# Side-chain changes in an antibody Fv against a DUF4258 domain-containing protein

Target, a DUF4258 domain-containing protein or one domain of it: MSNYCFSLHALSMAQERDISHEWIRKTIENPDYTELREDGTMHYISAIPERKGKFLRVIINPSVQPQRIITVFFDRRVQK

Starting Fv: VH: QITLKESGPTLVKPTQTLTLTCTVSGFSLEYYEVHWIRQPPGKALEWLGVIWIFGKTKYNAAFMSRLTITKDNSKNQVVLTMNNMDPVDTATYYCARLVDPGDPSSYWGQGTLVTVSS VL: DIQMTQSPSSLSASVGDRVTITCKASQDIRFYLAWYQQKPGKAPKLLIYDGTKRATGVPDRFSGSGYGTDFTFTISSLQPEDIATYFCQQAYSYPYTFGQGTKLEIK

Modelled complex:
Amino acid sequence: MSNYCFSLHALSMAQERDISHEWIRKTIENPDYTELREDGTMHYISAIPERKGKFLRVIINPSVQPQRIITVFFDRRVQK
Amino acid sequence: QITLKESGPTLVKPTQTLTLTCTVSGFSLEYYEVHWIRQPPGKALEWLGVIWIFGKTKYNAAFMSRLTITKDNSKNQVVLTMNNMDPVDTATYYCARLVDPGDPSSYWGQGTLVTVSS
Amino acid sequence: DIQMTQSPSSLSASVGDRVTITCKASQDIRFYLAWYQQKPGKAPKLLIYDGTKRATGVPDRFSGSGYGTDFTFTISSLQPEDIATYFCQQAYSYPYTFGQGTKLEIK
């Protein structure tokens, strides 16, 4: 996690949505899926066992140092 | 609490450049993309383009030669510029924050009718 | 560009009726389909996203179904306040495109 920082928005969303920082860390460090989006954001995606395998999406600005966590949420569109 | 509002001229002459400003409140342009969409009177909505959180844009190819979208995050403003206006461009212009997986809502401005005539 | 074709273009029904509107995409859009309600002089209001999911605060009489190219929007029991034009929209690929609309009236 030393290469990442939270935006104020991501901290607010994590608190509001009951998303633990440990789940965010594990999703970044060992994702099930990754995506680089056309908008320039990097997405890290993992199933969270404590939430019945719901998929956590962590969205990052990879173009700044340290890399900035933009937002976090459980993504209902992710399947399989 | 989340609002978007379009402002700018309501009457433009053919060949002139249209500039519309979308002012947002209740969210930051650092974290949400904004779309421009228009509706000619009595017709279907037409997607014009999007400006993403880092300032990159994507335009509808039908308009891209004369369309520019810019933003200023600190002013909460997204600006649409459309060159060489024609009477067929008469429409209500909307800015919108569309639905995404993290927020099952969409937010539209009230729209501004822009009439292009001599 | 993906063309969205709605049917019917207009519809007249009584309060309490079941109303069905269809939307066909010119190519596969998977589940990336939204339904909007628009009243005269107002911006569109999102009702359904991802083909089947209700947006925040939308009554459960509104529903959507379909996958791929053929989509259906249903009002299970029409209310007087449901008078509006209804549009589908694909969000699968740019440019986003909209159906031409279905104007719904009460008898």

Residues are numbered sequentially along each chain, not by an antibody scheme. Binder residues are labelled heavy or light. All structures and binding outcomes here are computed, not measured, and may be mistaken.

The site spans helical, strand and loop residues. Heavy Y31 and Y32 lie against target H9. In CDR-H2, heavy W52 covers the acidic target pair E38 and D39, heavy K58 forms a salt bridge with target E38, and heavy I53 and F54 rest on the strand surface around target T41 and I70. CDR-H3 reaches target R17, F73 and R77, while the light chain faces the basic target loop residues R76 and R77.

Each variant makes one change to the reference, meaning the best design so far, and is compared with it.

## Heavy G102I

The complex with the binder bearing heavy G102I is predicted to be far looser than with the reference. The glycine, in CDR-H3, makes a backbone hydrogen bond to target R17. The isoleucine variant cannot be placed reliably, so its contacts are unknown. A branched hydrocarbon may be a poor neighbour for the charged arginine.

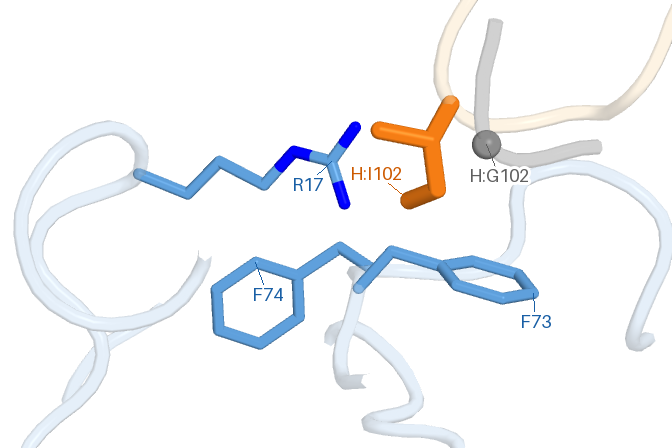
Heavy G102I laid onto the reference pose, with the old residue in gray, the new in orange and target R17, F73 and F74 in blue. Dashes in these pictures mark polar contacts in a single prediction; a bond that most other predictions lack is treated as absent in the text.

## Heavy W52S

Consider heavy W52S: predicted affinity falls far below that of the reference. The tryptophan lies against target E38 and D39, and with serine no dependable binding mode emerges. Serine is probably too small to replace the broad indole face on this loop.

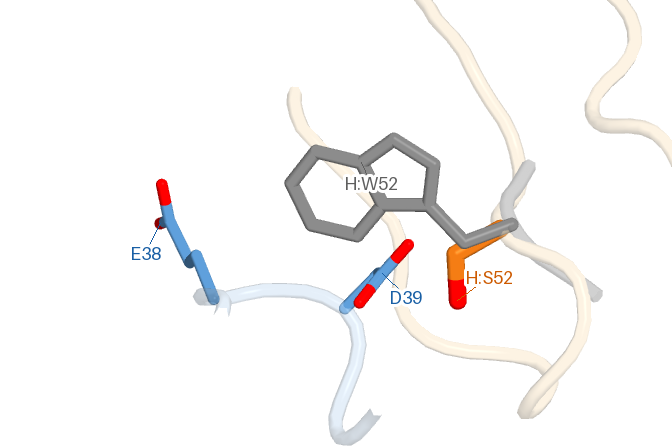
Heavy W52S superimposed on the reference pose, beside target E38 and D39.

## Heavy Y31F

Predicted affinity after heavy Y31F is reduced. This CDR-H1 tyrosine touches target S7, H9 and I70. Phenylalanine removes only the hydroxyl, yet the variant's placement becomes uncertain. The tyrosine shows no hydrogen bond to the target, so the contacts do not explain the loss.

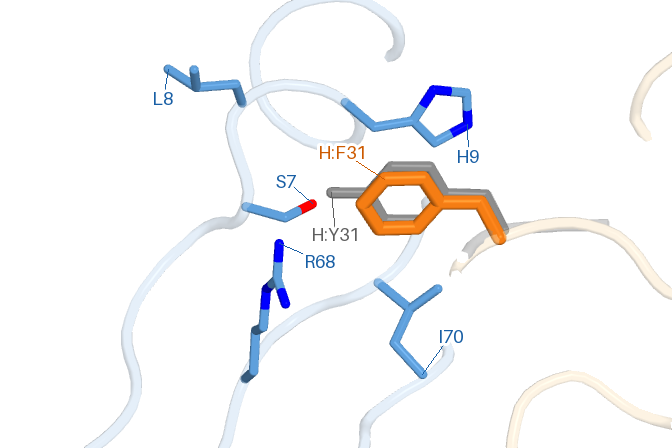
Heavy Y31F among target S7, L8, H9, R68 and I70.

## Heavy I53F

With heavy I53F, the modelled complex is likely looser than with the reference. The isoleucine sits against target T41 and I70, whereas the phenylalanine variant has no well-defined pose. A longer, rigid ring may not fit the space on these strands. The starting design remains the reference.

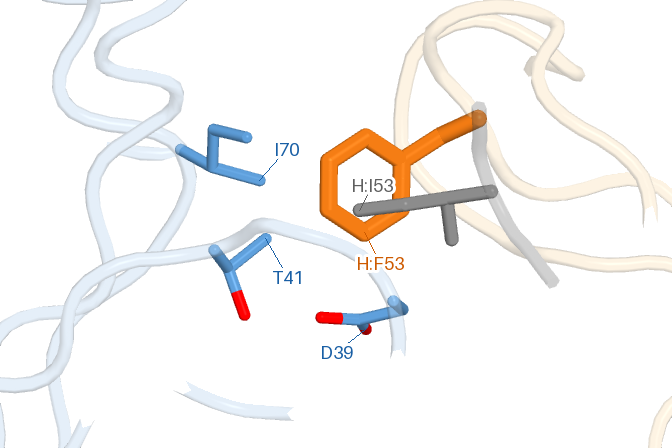
Heavy I53F near target D39, T41 and I70.

## Heavy G102E

Consider heavy G102E. Relative to the reference, computed affinity is raised. Where glycine offers only a backbone hydrogen bond to target R17, glutamate forms a salt bridge with that arginine, hydrogen bonds to target T71, and lies against both and against target F73. Given the isoleucine result, the benefit probably comes from a flexible side chain with a complementary charge rather than from bulk alone. The change is carried forward.

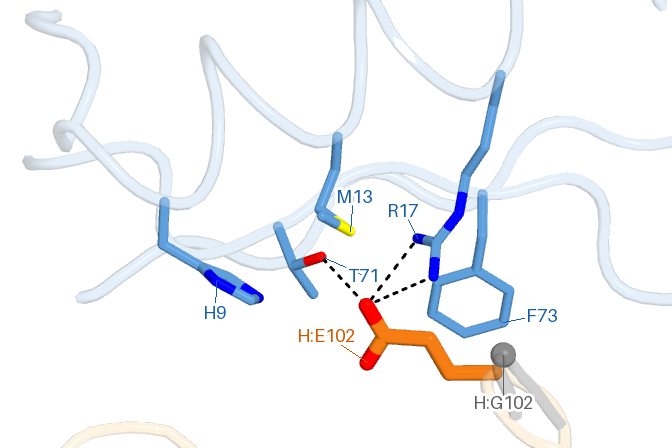
Heavy G102E with target H9, M13, R17, T71 and F73.

## Heavy W52F

Expected affinity after heavy W52F is sharply reduced. Phenylalanine keeps an aromatic ring where tryptophan meets target E38 and D39, but the variant finds no reliable pose. Aromatic character alone seems insufficient, and the size or polarity of the indole may matter.

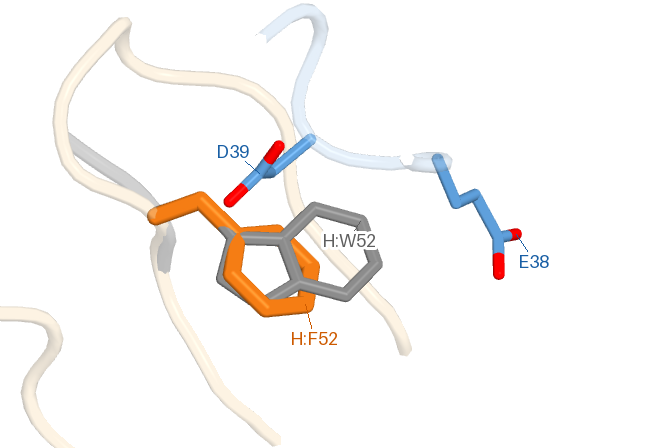
Heavy W52F overlaid on the reference pose, next to target E38 and D39.

## Heavy F54L

The binder bearing heavy F54L is predicted to form a tighter complex than the reference does. Leucine keeps the phenylalanine's contacts with target G40, T41 and N61 and gives up the one with target I70. Nearby, heavy K56 now rests against target D39 and heavy K58 against target E38. The smaller side chain may let CDR-H2 settle closer to the acidic loop. This variant becomes the reference.

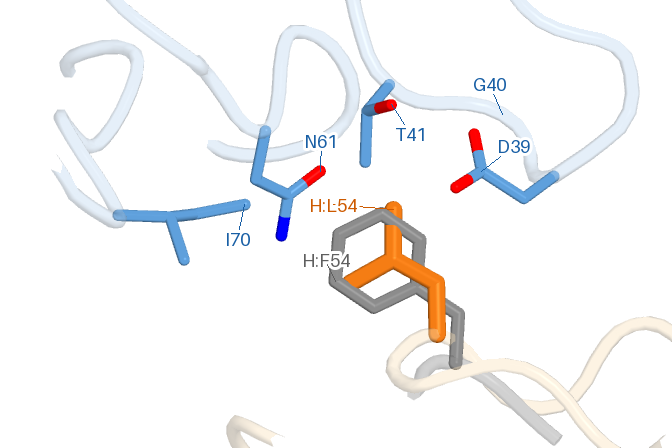
Heavy F54L with target D39, G40, T41, N61 and I70.

## Heavy W52Y

Consider heavy W52Y, which greatly lowers predicted affinity relative to the reference. Tyrosine could in principle offer target E38 and D39 both a ring and a hydrogen-bond donor, as tryptophan can, but no trustworthy pose results. This suggests that the shape and area of the fused rings are what suit the loop.

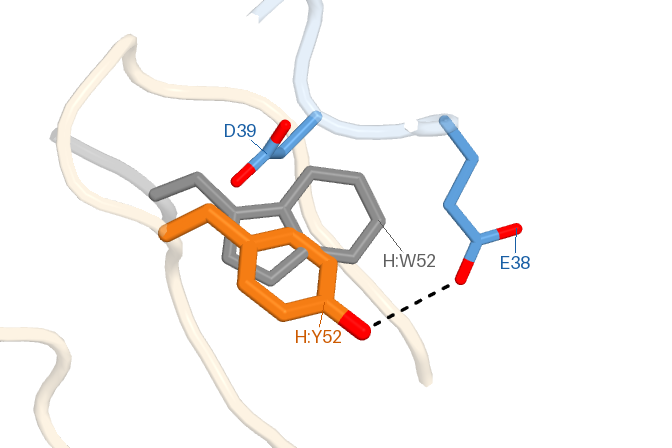
Heavy W52Y beside target E38 and D39.

## Heavy D100T

Computed affinity after heavy D100T is greatly improved. Neither aspartate nor threonine at this CDR-H3 position touches the target consistently, so direct contacts do not account for the gain. Removing a charge or adding a β-branched residue might favor a useful loop conformation, but that is conjecture. The change joins heavy G102E and F54L in the reference.

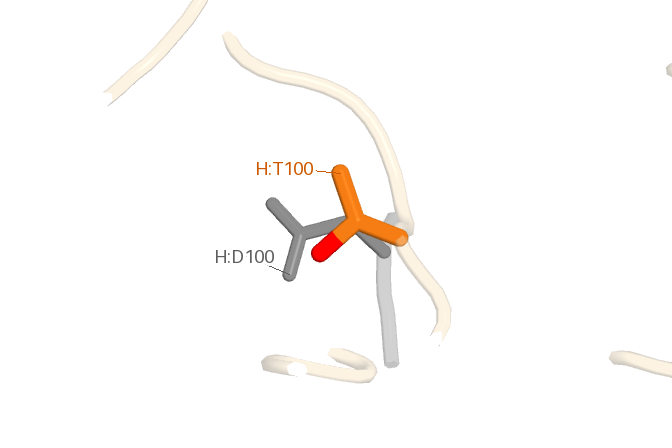
Heavy D100T, with no target residue close enough to be drawn.

## Heavy L54M

The complex carrying heavy L54M is expected to be looser than the reference complex. Methionine touches the same target residues as leucine, G40, T41 and N61, so the contacts give no clear reason. Its more flexible, unbranched chain may fit less snugly or cost more to hold in place. Leucine stays.

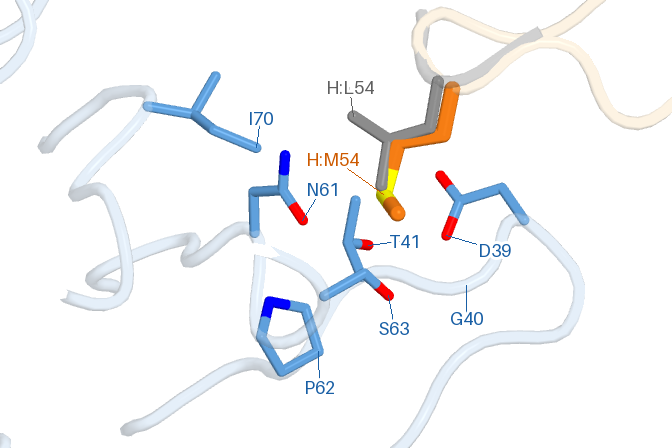
Heavy L54M with surrounding target residues, including G40, T41, N61 and I70.

## Light A91D

Consider light A91D: predicted affinity rises above that of the reference. The alanine, in CDR-L3, has no persistent contact with the target, while aspartate forms a salt bridge with target R77. Target R76 also gains a backbone hydrogen bond from heavy T100 and close contact with light Y49. Another carboxylate plausibly suits this basic loop and helps seat it between the two chains. The change is carried forward.

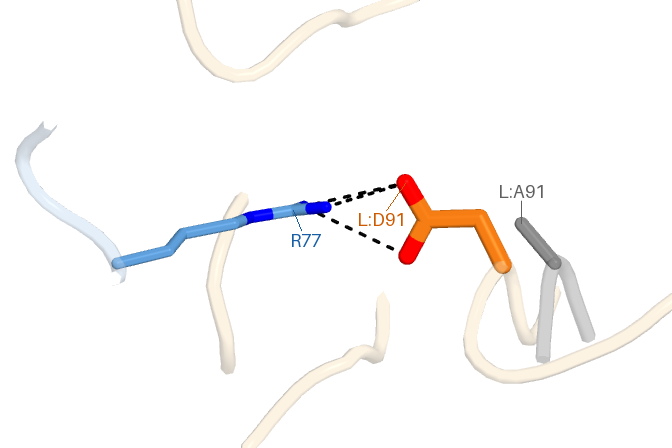
Light A91D beside target R77.

## Heavy E102Y

Modelled affinity after heavy E102Y is greatly reduced. Tyrosine keeps the contact with target F73 but loses those with target R17 and T71, including the salt bridge and the hydrogen bond. Heavy Y32 also comes away from target H9. A new hydrogen bond between light R30 and target Q79 apparently cannot make up for this. The ring seems a poor substitute for an acid facing the arginine.

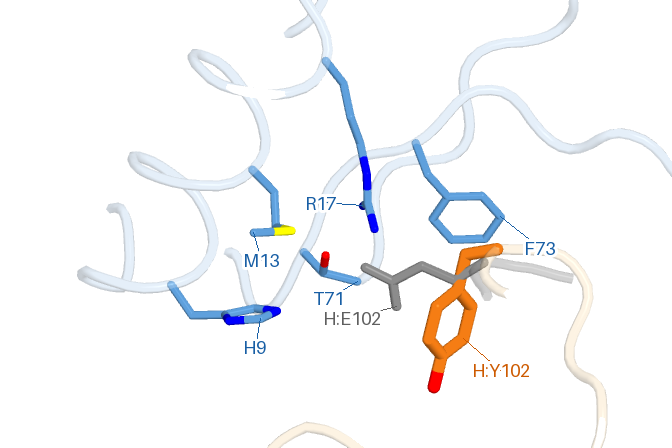
Heavy E102Y among target H9, M13, R17, T71 and F73.

## Heavy E102D

With heavy E102D, the complex is predicted to be about as tight as with the reference. The shorter acid retains the salt bridge to target R17 and the contact with target F73, but no longer reaches target T71. Elsewhere, heavy P101 loses contact with target R77, and light K53 is no longer close to the like-charged target R76, effects that may offset each other. The charge pair appears to matter more than the hydrogen bond to the threonine. The reference keeps glutamate.

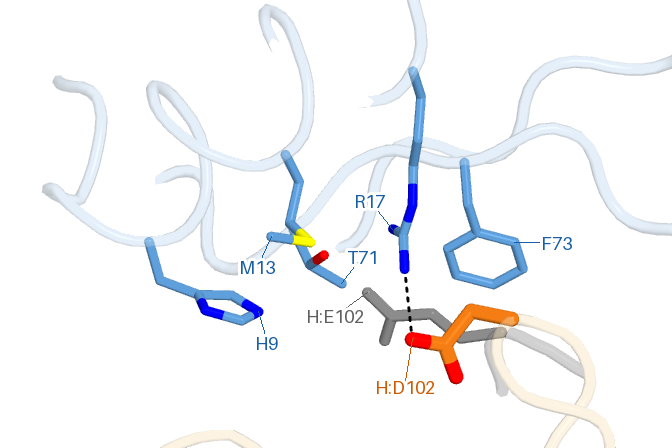
Heavy E102D near target H9, M13, R17, T71 and F73.

## Heavy W52G

Consider heavy W52G. Relative to the reference, expected affinity is lowered. Glycine keeps none of the tryptophan's contacts with target E38 and D39, and heavy K58 no longer lies snugly against target E38. The drop is milder than for the other replacements here, but the reference has changed. Its other interactions may cushion the loss, so glycine is not necessarily the better substitute.

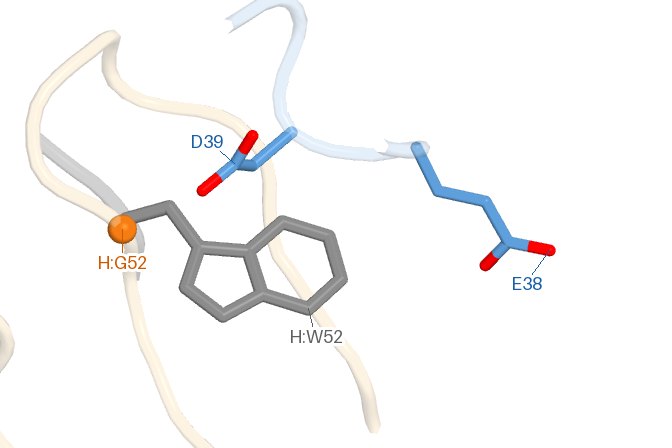
Heavy W52G next to target E38 and D39.

## Heavy Y31F on the updated reference

Predicted affinity after heavy Y31F is essentially unchanged. Phenylalanine meets target S7, H9 and I70 just as tyrosine does, which suggests that the ring does the work in this background. The same change is unfavorable in the starting design, perhaps because that interface has less support elsewhere. Tyrosine is retained.

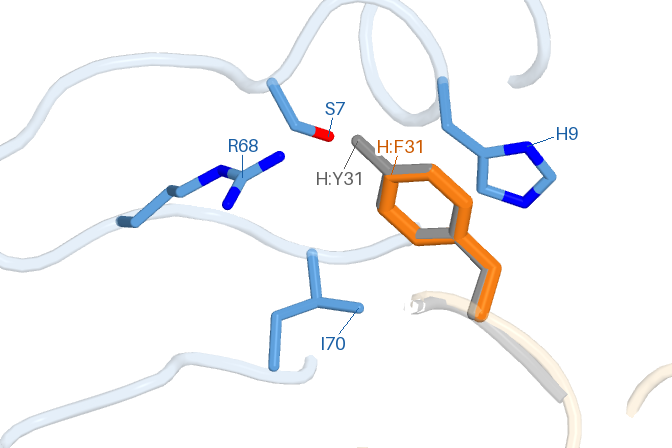
Heavy Y31F with target S7, H9, R68 and I70.

## The resulting design

Best design overall: VH: QITLKESGPTLVKPTQTLTLTCTVSGFSLEYYEVHWIRQPPGKALEWLGVIWILGKTKYNAAFMSRLTITKDNSKNQVVLTMNNMDPVDTATYYCARLVTPEDPSSYWGQGTLVTVSS VL: DIQMTQSPSSLSASVGDRVTITCKASQDIRFYLAWYQQKPGKAPKLLIYDGTKRATGVPDRFSGSGYGTDFTFTISSLQPEDIATYFCQQDYSYPYTFGQGTKLEIK

It carries heavy F54L, D100T and G102E together with light A91D. It is predicted to bind far better than the starting Fv, and its interface is modelled with confidence.

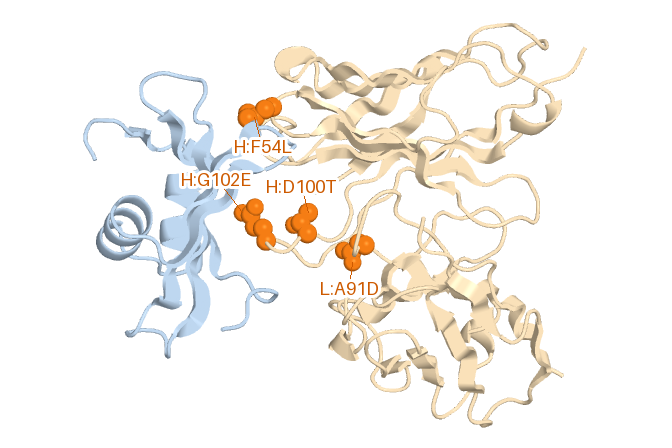
The whole final complex, with the target in pale blue, the binder in pale orange and side chains that differ from the start as orange spheres.

## What this target wants from a binder

The predictions favor acids facing the target's arginines. Glutamate or aspartate at heavy 102 pairs with target R17, light D91 pairs with target R77, and light D50 bridges to target R76 and R77. At heavy 100, however, threonine is strongly preferred to aspartate, for reasons the contacts leave open.

In CDR-H2, they favor tryptophan at heavy 52 over target E38 and D39, with heavy K58 supplying an opposite charge, and branched aliphatic residues against the strands: isoleucine at heavy 53 and leucine at heavy 54. A ring at heavy 31 covers target S7, H9 and I70, and tyrosine is the safer choice across backgrounds. The roles of light D50 and heavy K58 rest on modelled contacts alone, since neither is varied.

The predictions argue against replacing heavy W52, even with another aromatic residue. They also disfavor isoleucine or tyrosine at heavy 102, phenylalanine at heavy 53, and phenylalanine or methionine at heavy 54.